# Designing a minibinder against a bacterial ATP-binding protein

The starting design is a 64-residue minibinder that meets its target, a bacterial ATP-binding protein, with three helices and a loop.

Starting design: RLSPEQRREFASMFQGYAPGKFEDEGDYDRMLDQLLAELEAASDQSPEALLEIAQDFIARHLGV

Target: MRRLILVTSPPACGKTHVSKEISKALKPMVYLDKDTLIGLSNQVFKVAGEENNRSSDFFEENIRNTEYEVVIDLALEALEYCDTVLINAPFTREIRDLDYMNGFRKKLQEHDTELVVIWVETDIEVCHQRMIDRNSERDTWKLANWDEYISRCNFEKPEGIPELRVFKNSSKEEFEQSMAELVEYFKK

Predicted complex (target, then binder):
């Protein structure tokens, strides 16, 4: 069975760590990170004479969607030669866009590929404590303004995703149980 | 060279302008790294010069 795994989550839930651990557990498989394309995107900014600004109109109009298109094309190509691909990318806009997801499902059906969407879920209080424990300078404002930060995050599980599987990451026990269930599913 | 306190101060200043600008947390982290690198590279490390650099960076990148 060909399977494409998308991993998505609210902020600060451990998505990249979980994505990498899933990929290790499901070997042999292909792990694709959209961020691998940033080196090429940086050259697009440079050649265009634009400041490297991934929040700019230039990025939105010329680069953003193409990064997703390329990583998806790489995934579909890889699925001709392997059974499982995972894409690590935010998909923040896409996962909540019904038309986008329906088009994507249709494309995967044409390639005999099952979609698996993993929603990484970590209790907000656990996210908070983990951020405190990391004590990163990147988190100074967030920790000083926690309620405001949380109010701006979307922790709601996306609706209308029948392929969605929850991966619980609030404890070692939940992580191990979620991983074991996922590995068992992929044995089928 | 920025002290840990200076890094935290400028990072917090950037973070105050950033809410709603990034759908990708990785892009937020990368832009913060760009700011801190620009501050580290400045020949004039006086507080006044660093503040001006940070304000100009934020204006150029976040449209404020």
């Amino acid at each position: 069975m060909r399977r494409l795994i998308l991993v998505t989550s609210p902020p600060a839930c451990g998505k990249t760590h979980v994505s990498k651990e899933i990929s290790k557990a499901l070997k042999p498989m292909v792990y694709l990170d959209k961020d691998t394309l940033i080196g090429l995107s940086n050259q697009v900014f440079k050649v265009a004479g634009e400041e490297n600004n991934r929040s700019s109109d230039f990025f939105e109009e010329n680069i953003r969607n193409t990064e997703y298109e390329v990583v998806i094309d790489l995934a579909l190509e890889a699925l001709e030669y392997c059974d499982t691909v995972l894409i690590n990318a935010p998909f923040t806009r896409e996962i909540r866009d019904l038309d986008y997801m329906n088009g994507f499902r249709k494309k995967l059906q044409e390639h005999d590929t099952e979609l698996v969407v993993i929603w990484v879920e970590t209790d907000i209080e656990v996210c908070h404590q983990r951020m405190i424990d990391r004590n990163s300078e990147r988190d100074t404002w967030k920790l000083a303004n926690w309620d405001e930060y949380i109010s701006r995050c979307n922790f709601e599980k996306p609706e209308g995703i029948p392929e969605l599987r929850v991966f619980k990451n609030s404890s070692k026990e939940e992580f191990e149980q979620s991983m074991a269930e996922l590995v068992e599913y992929f044995k089928k | 060279r920025l002290s840990p306190e200076q890094r935290r101060e400028f990072a917090s200043m950037f973070q105050g302008y950033a809410p709603g600008k990034f759908e990708d947390e990785g892009d937020y982290d990368r832009m913060l790294d760009q700011l801190l690198a620009e501050l580290e590279a400045a020949s004039d490390q006086s507080p006044e010069a660093l503040l001006e650099i940070a304000q100009d960076f934020i204006a150029r990148h976040l449209g404020v």

The binder's helix 1 lies against target E137, T140 and W141, and the following loop reaches target R64, R93 and R152. Helix 2 spans the surface between target R54 and R138, while helix 3 meets the target loop from E51 to S55.

All structures and binding effects here come from computation, not experiment. Each variant makes one or more swaps in the working design, the best binder so far.

## S12->L and R60->D

Binder S12, in helix 1, rests against target T140, and R60, in helix 3, forms a salt bridge with target E51. What happens when they become leucine and aspartate?

Result: Predicted affinity falls sharply. L12 touches target T140 and W141, while D60 loses the bridge and only grazes target N53. The charge reversal may contribute, but the two swaps' effects cannot be separated.

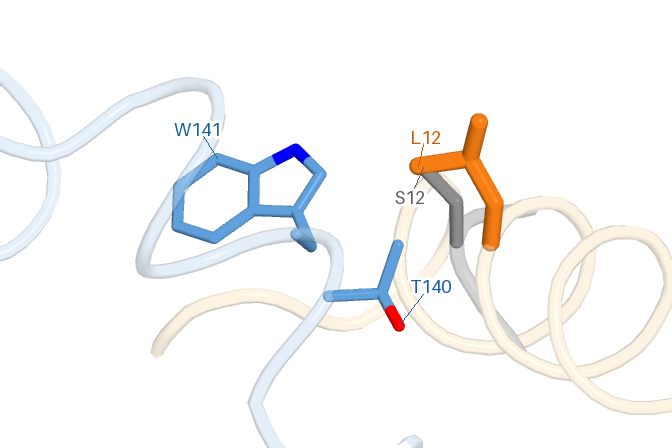
S12->L beside target T140 and W141, with the old side chain gray, the new one orange and target residues blue. The close-ups each come from a single predicted structure, whose polar contacts are dashed; the description keeps to bonds found in a majority of the models.

## A11->R

In helix 1, binder A11 only brushes target E137. How does a long, positive arginine fare here?

Result: The swap is predicted to diminish binding greatly. R11 gains a salt bridge to target E137, but other contacts disappear, including the bridge from binder D29 to target R138. The new pairing may come at its neighbors' expense.

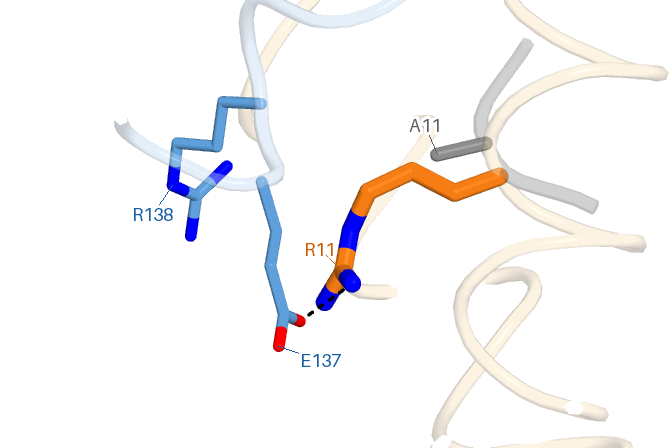
A11->R with target E137 and R138.

## R30->M

Binder R30, in helix 2, bridges to target D35 and lies against I38, close to the target's like-charged R54. What does uncharged methionine do?

Result: Predicted affinity falls steeply. M30 contacts target I38 and R54 but cannot pair with D35. That salt bridge seems to matter more than any relief from repulsion.

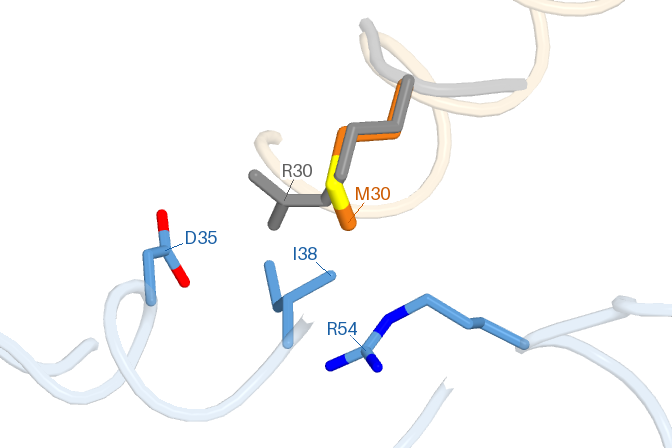
R30->M with target D35, I38 and R54.

## R60->E

Binder R60 pairs with target E51. What follows when glutamate reverses its charge?

Result: Predicted affinity falls. E60 still touches target E51, so repulsion between two acids probably replaces an attraction.

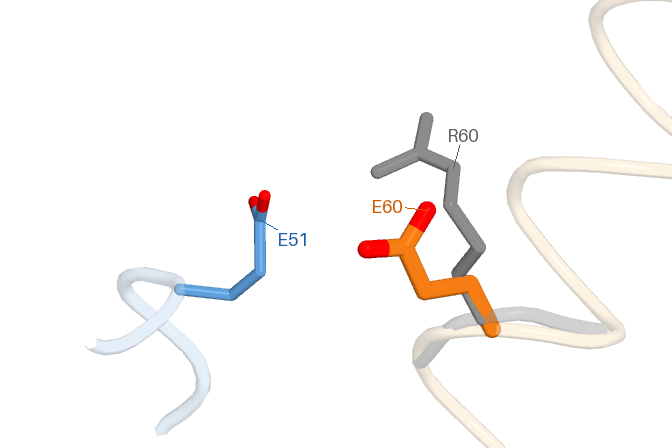
R60->E with target E51.

## R7->H

Binder R7, in helix 1, forms a salt bridge with target E137. How does a shorter, mostly neutral histidine compare?

Result: Predicted affinity is about the same, and the working design keeps R7. H7 hydrogen-bonds to target E137, which may make up for the lost bridge.

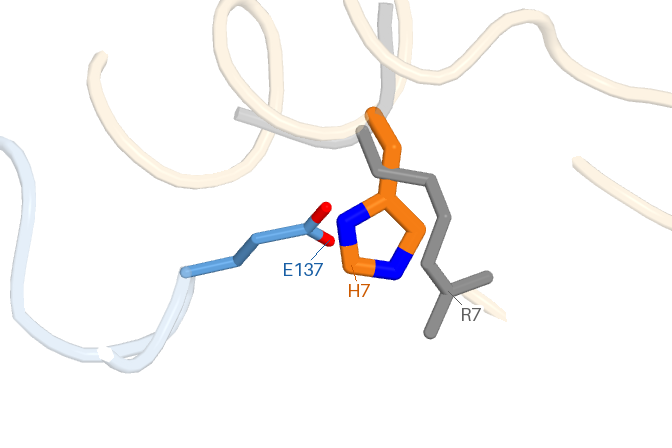
R7->H with target E137.

## Q15->I

From helix 1, binder Q15 leans on target W141 and hydrogen-bonds to the backbone of target E137, R138 and W141. What is the effect of isoleucine?

Result: It is predicted to diminish binding severely. The variant cannot be placed reliably on the target, so its contacts are unknown. A branched, nonpolar side chain may fit poorly so near the target's backbone.

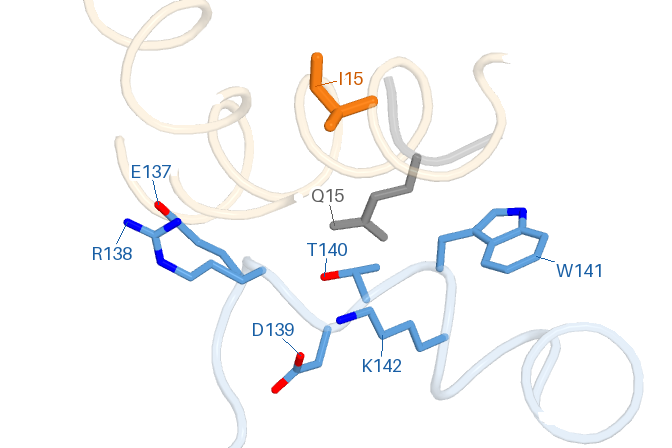
Q15->I, overlaid on the working design's pose, with target E137 through K142.

## G16->F

Binder G16, in helix 1, makes only glancing contact with target W141. What does adding a phenylalanine ring do?

Result: Predicted affinity hardly moves, and G16 stays. F16 also just skims target W141, apparently too loosely to benefit from aromatic packing.

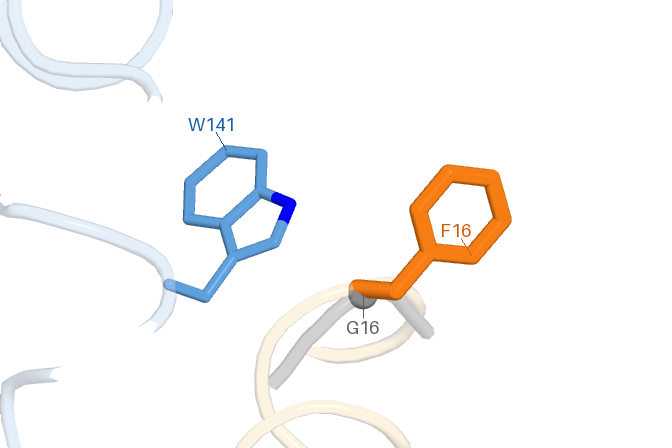
G16->F with target W141.

## R8->F

Binder R8, in helix 1, sits against target T140. What if it becomes phenylalanine?

Result: There is little change in predicted affinity, so R8 remains. F8 touches target T140 and A144, and binder D29 gains a bridge to target K142, but binder Q15 loses hydrogen bonds. Gains and losses may cancel, or each may matter little.

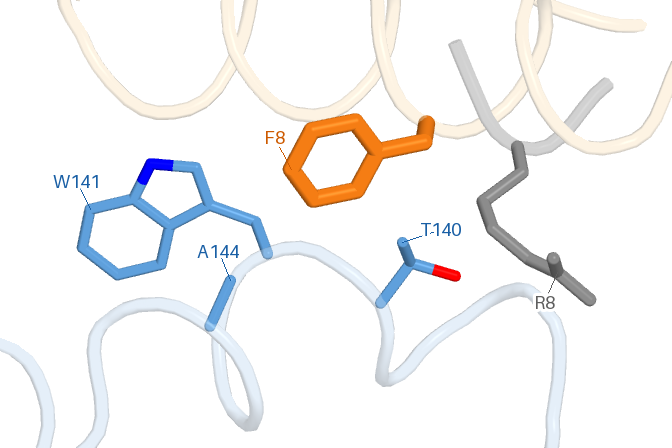
R8->F with target T140, W141 and A144.

## R30->K

Binder R30 pairs with target D35 and touches target I38. How does lysine, also positive, compare?

Result: Predicted affinity falls a long way, and no dependable bound arrangement emerges. Charge alone seems insufficient here. Arginine's longer reach and flat, hydrogen-bonding tip may be what suits target D35.

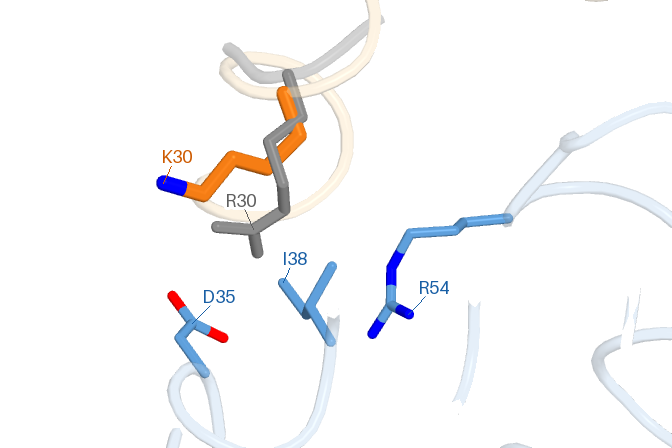
R30->K with target D35, I38 and R54.

## Y28->D

In helix 2, binder Y28 hydrogen-bonds to the backbone of target R138. What happens with a much shorter aspartate?

Result: Predicted affinity holds roughly level, and Y28 is retained. D28 makes no lasting contact with the target, suggesting that the tyrosine's bond contributes little.

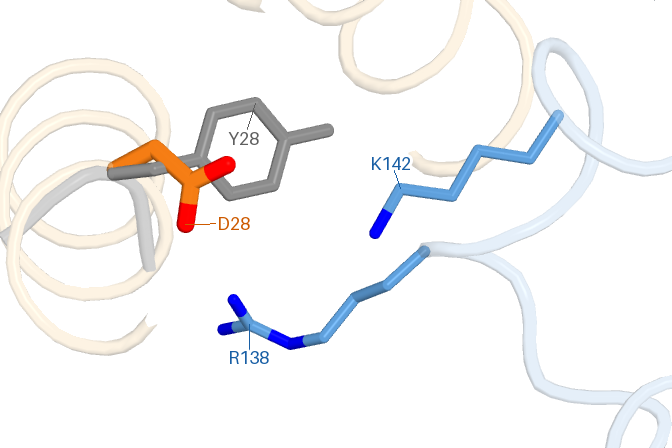
Y28->D with target R138 and K142.

## R8->E and E23->R

Binder R8 touches target T140. In the binder's loop, E23 bridges to target R64 and R93, and its backbone hydrogen-bonds to target T92. What comes of reversing both charges?

Result: Together the swaps are predicted to diminish binding greatly, and the binder's placement becomes uncertain. An arginine facing two target arginines is a plausible cause, although neither swap is tested alone.

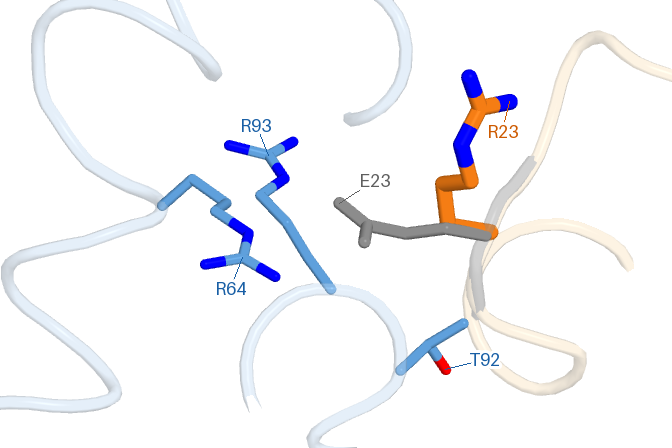
E23->R, overlaid on the working design's pose, with target R64, T92 and R93.

## P19->V and M31->Y

Binder P19, in the loop, rests on target W141 and R152, while M31, in helix 2, touches target N53. How do valine and tyrosine fare in their places?

Result: Predicted affinity rises, and both swaps enter the working design. V19 keeps proline's partners. Y31 lies against target R54 and hydrogen-bonds to N52 and to the backbone of N52 and R54. Binder F22 and H61 also gain contacts with this target loop, though some hydrogen bonds elsewhere are lost. Tyrosine's ring and hydroxyl may suit the polar loop better than methionine does, but valine could share the credit.

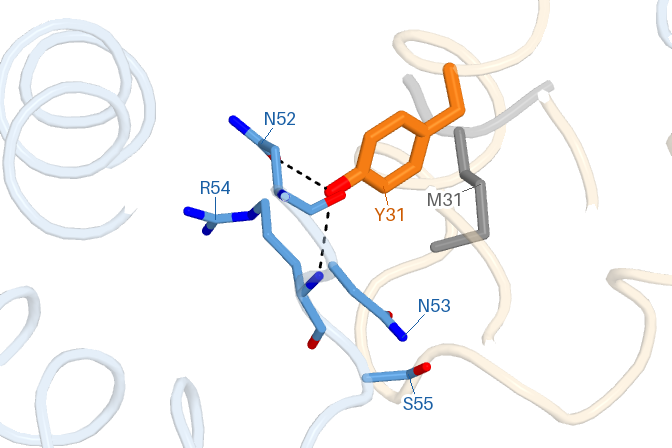
M31->Y with target N52, N53, R54 and S55.

## K21->S and R30->Q

Binder K21, in the loop, grazes target S55, and binder R30 engages target D35 and I38. What happens when both become neutral and polar?

Result: Predicted affinity falls sharply. S21 remains at the edge of target S55, while Q30 keeps target I38 but loses D35. The missing bridge is the likelier cause, given the single swaps at position 30, though serine may contribute.

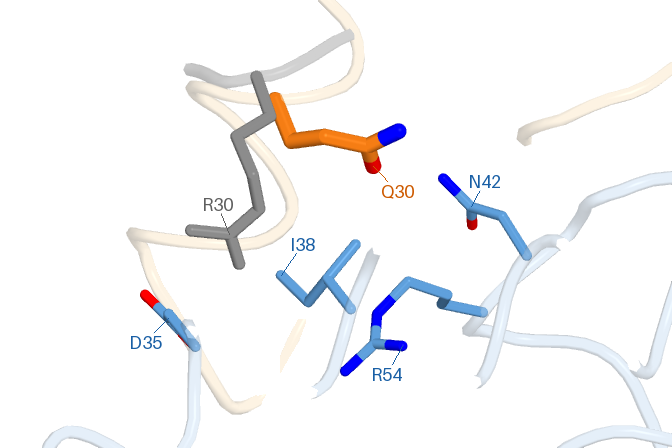
R30->Q with target D35, I38, N42 and R54.

## H61->E

Binder H61, in helix 3, now rests against target N52 and hydrogen-bonds to its backbone. What does glutamate do here?

Result: A large fall in predicted affinity follows. E61 loses the contacts with target N52 and sits near target E51. As at position 60, an acid is probably repelled.

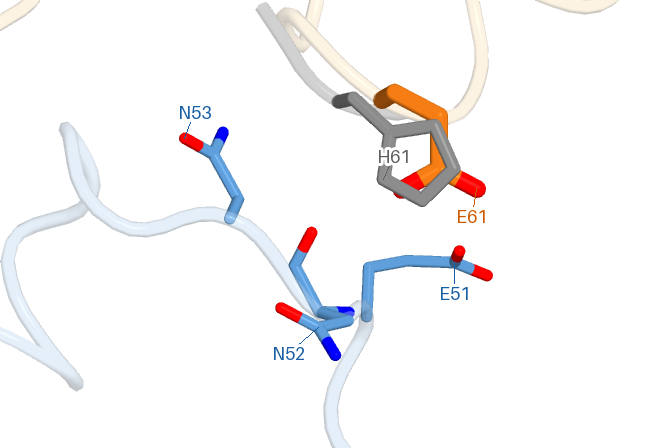
H61->E with target E51, N52 and N53.

## R30->N and L32->D

In helix 2, binder R30 holds target D35 and I38, and binder L32 lies against target R138. How do asparagine and aspartate compare?

Result: The pair is predicted to diminish binding heavily. N30 scarcely reaches target I38, and D32 only brushes target E137 and R138, forming no salt bridge. Losing the D35 pairing probably hurts again, and lost leucine packing may add to the cost.

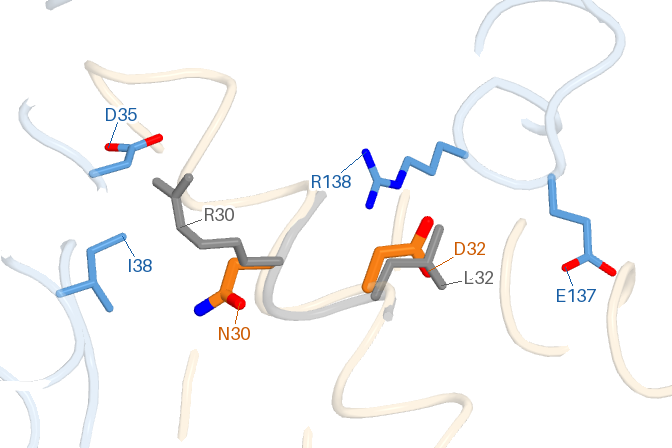
R30->N and L32->D with target D35, I38, E137 and R138.

## Q15->G

Binder Q15 touches target W141 and bonds to the backbone of target E137, R138 and W141. What if its side chain is removed?

Result: The swap is predicted to boost binding and joins the working design. G15 has only faint contact with target W141, so the contacts do not explain the gain. Perhaps this spot is cramped, tolerating flexible glutamine, rejecting branched isoleucine and favoring glycine.

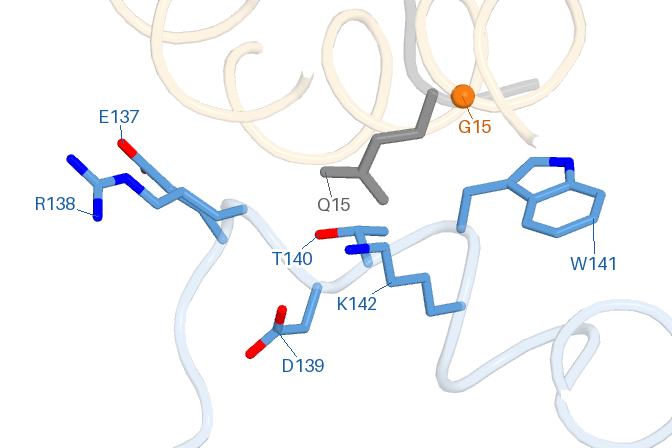
Q15->G with target E137 through K142.

## F22->N

In the binder's loop, F22 lies against target R54 and S55. What is the effect of a small, polar asparagine?

Result: Predicted affinity falls steeply. N22 has no persistent target contact, and binder Y31 loses its bond to the backbone of target N52. Contacts gained elsewhere apparently do not compensate, suggesting that the ring helps seat this target loop.

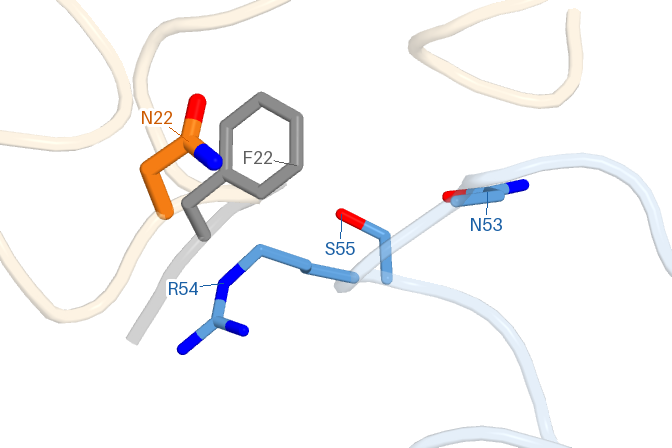
F22->N with target N53, R54 and S55.

## L32->T

Binder L32 rests against target R138. How does the smaller threonine fare?

Result: Predicted affinity is essentially unchanged, and L32 stays. T32 still contacts target R138, which may be all this position needs.

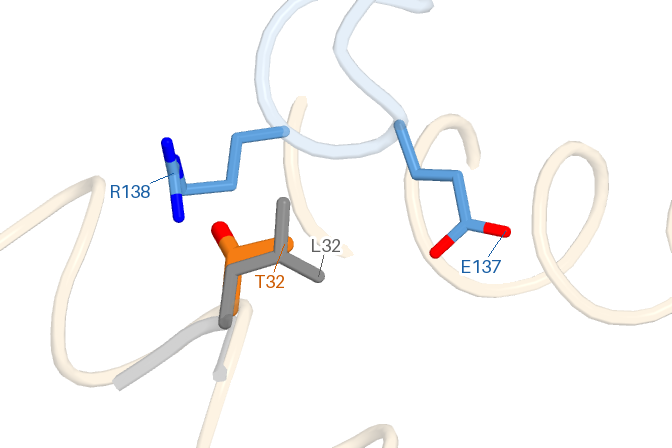
L32->T with target E137 and R138.

## The final design

The best design overall carries Q15->G, P19->V and M31->Y. Its predicted affinity is far above that of the start, and its interface is modelled with confidence.

Final sequence: RLSPEQRREFASMFGGYAVGKFEDEGDYDRYLDQLLAELEAASDQSPEALLEIAQDFIARHLGV

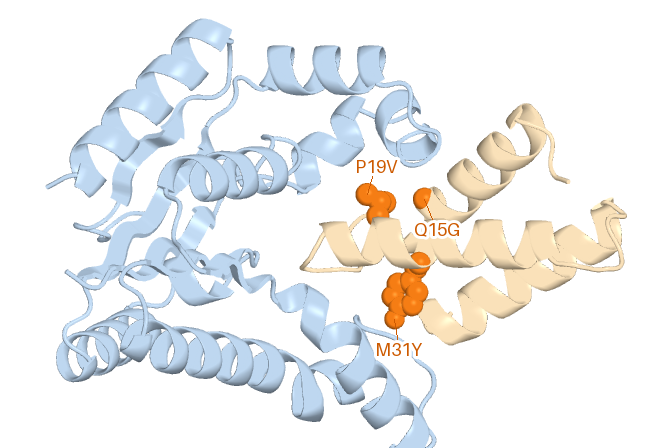
The final complex, with the target pale blue, the binder pale orange and side chains that differ from the start as orange spheres.

## What this target wants from a binder

The predictions favor arginine at binder position 30, paired with target D35 and resting on I38. Every variant that replaces it, even with lysine, fares far worse. Along the target's E51 to S55 loop, they favor the binder's aromatic F22, hydrogen-bonding H61 and Y31, although tyrosine's benefit is seen only together with V19. An acid at binder position 23, facing target R64 and R93, also looks worth keeping, on the evidence of a double swap.

At binder position 15, glycine is preferred to glutamine, and isoleucine is strongly disfavored. Binder positions 7, 8, 16, 28 and 32 each tolerate the single swap tried. The predictions argue against acids at binder positions 60 and 61, near target E51, and against arginine at position 11, despite the salt bridge it adds.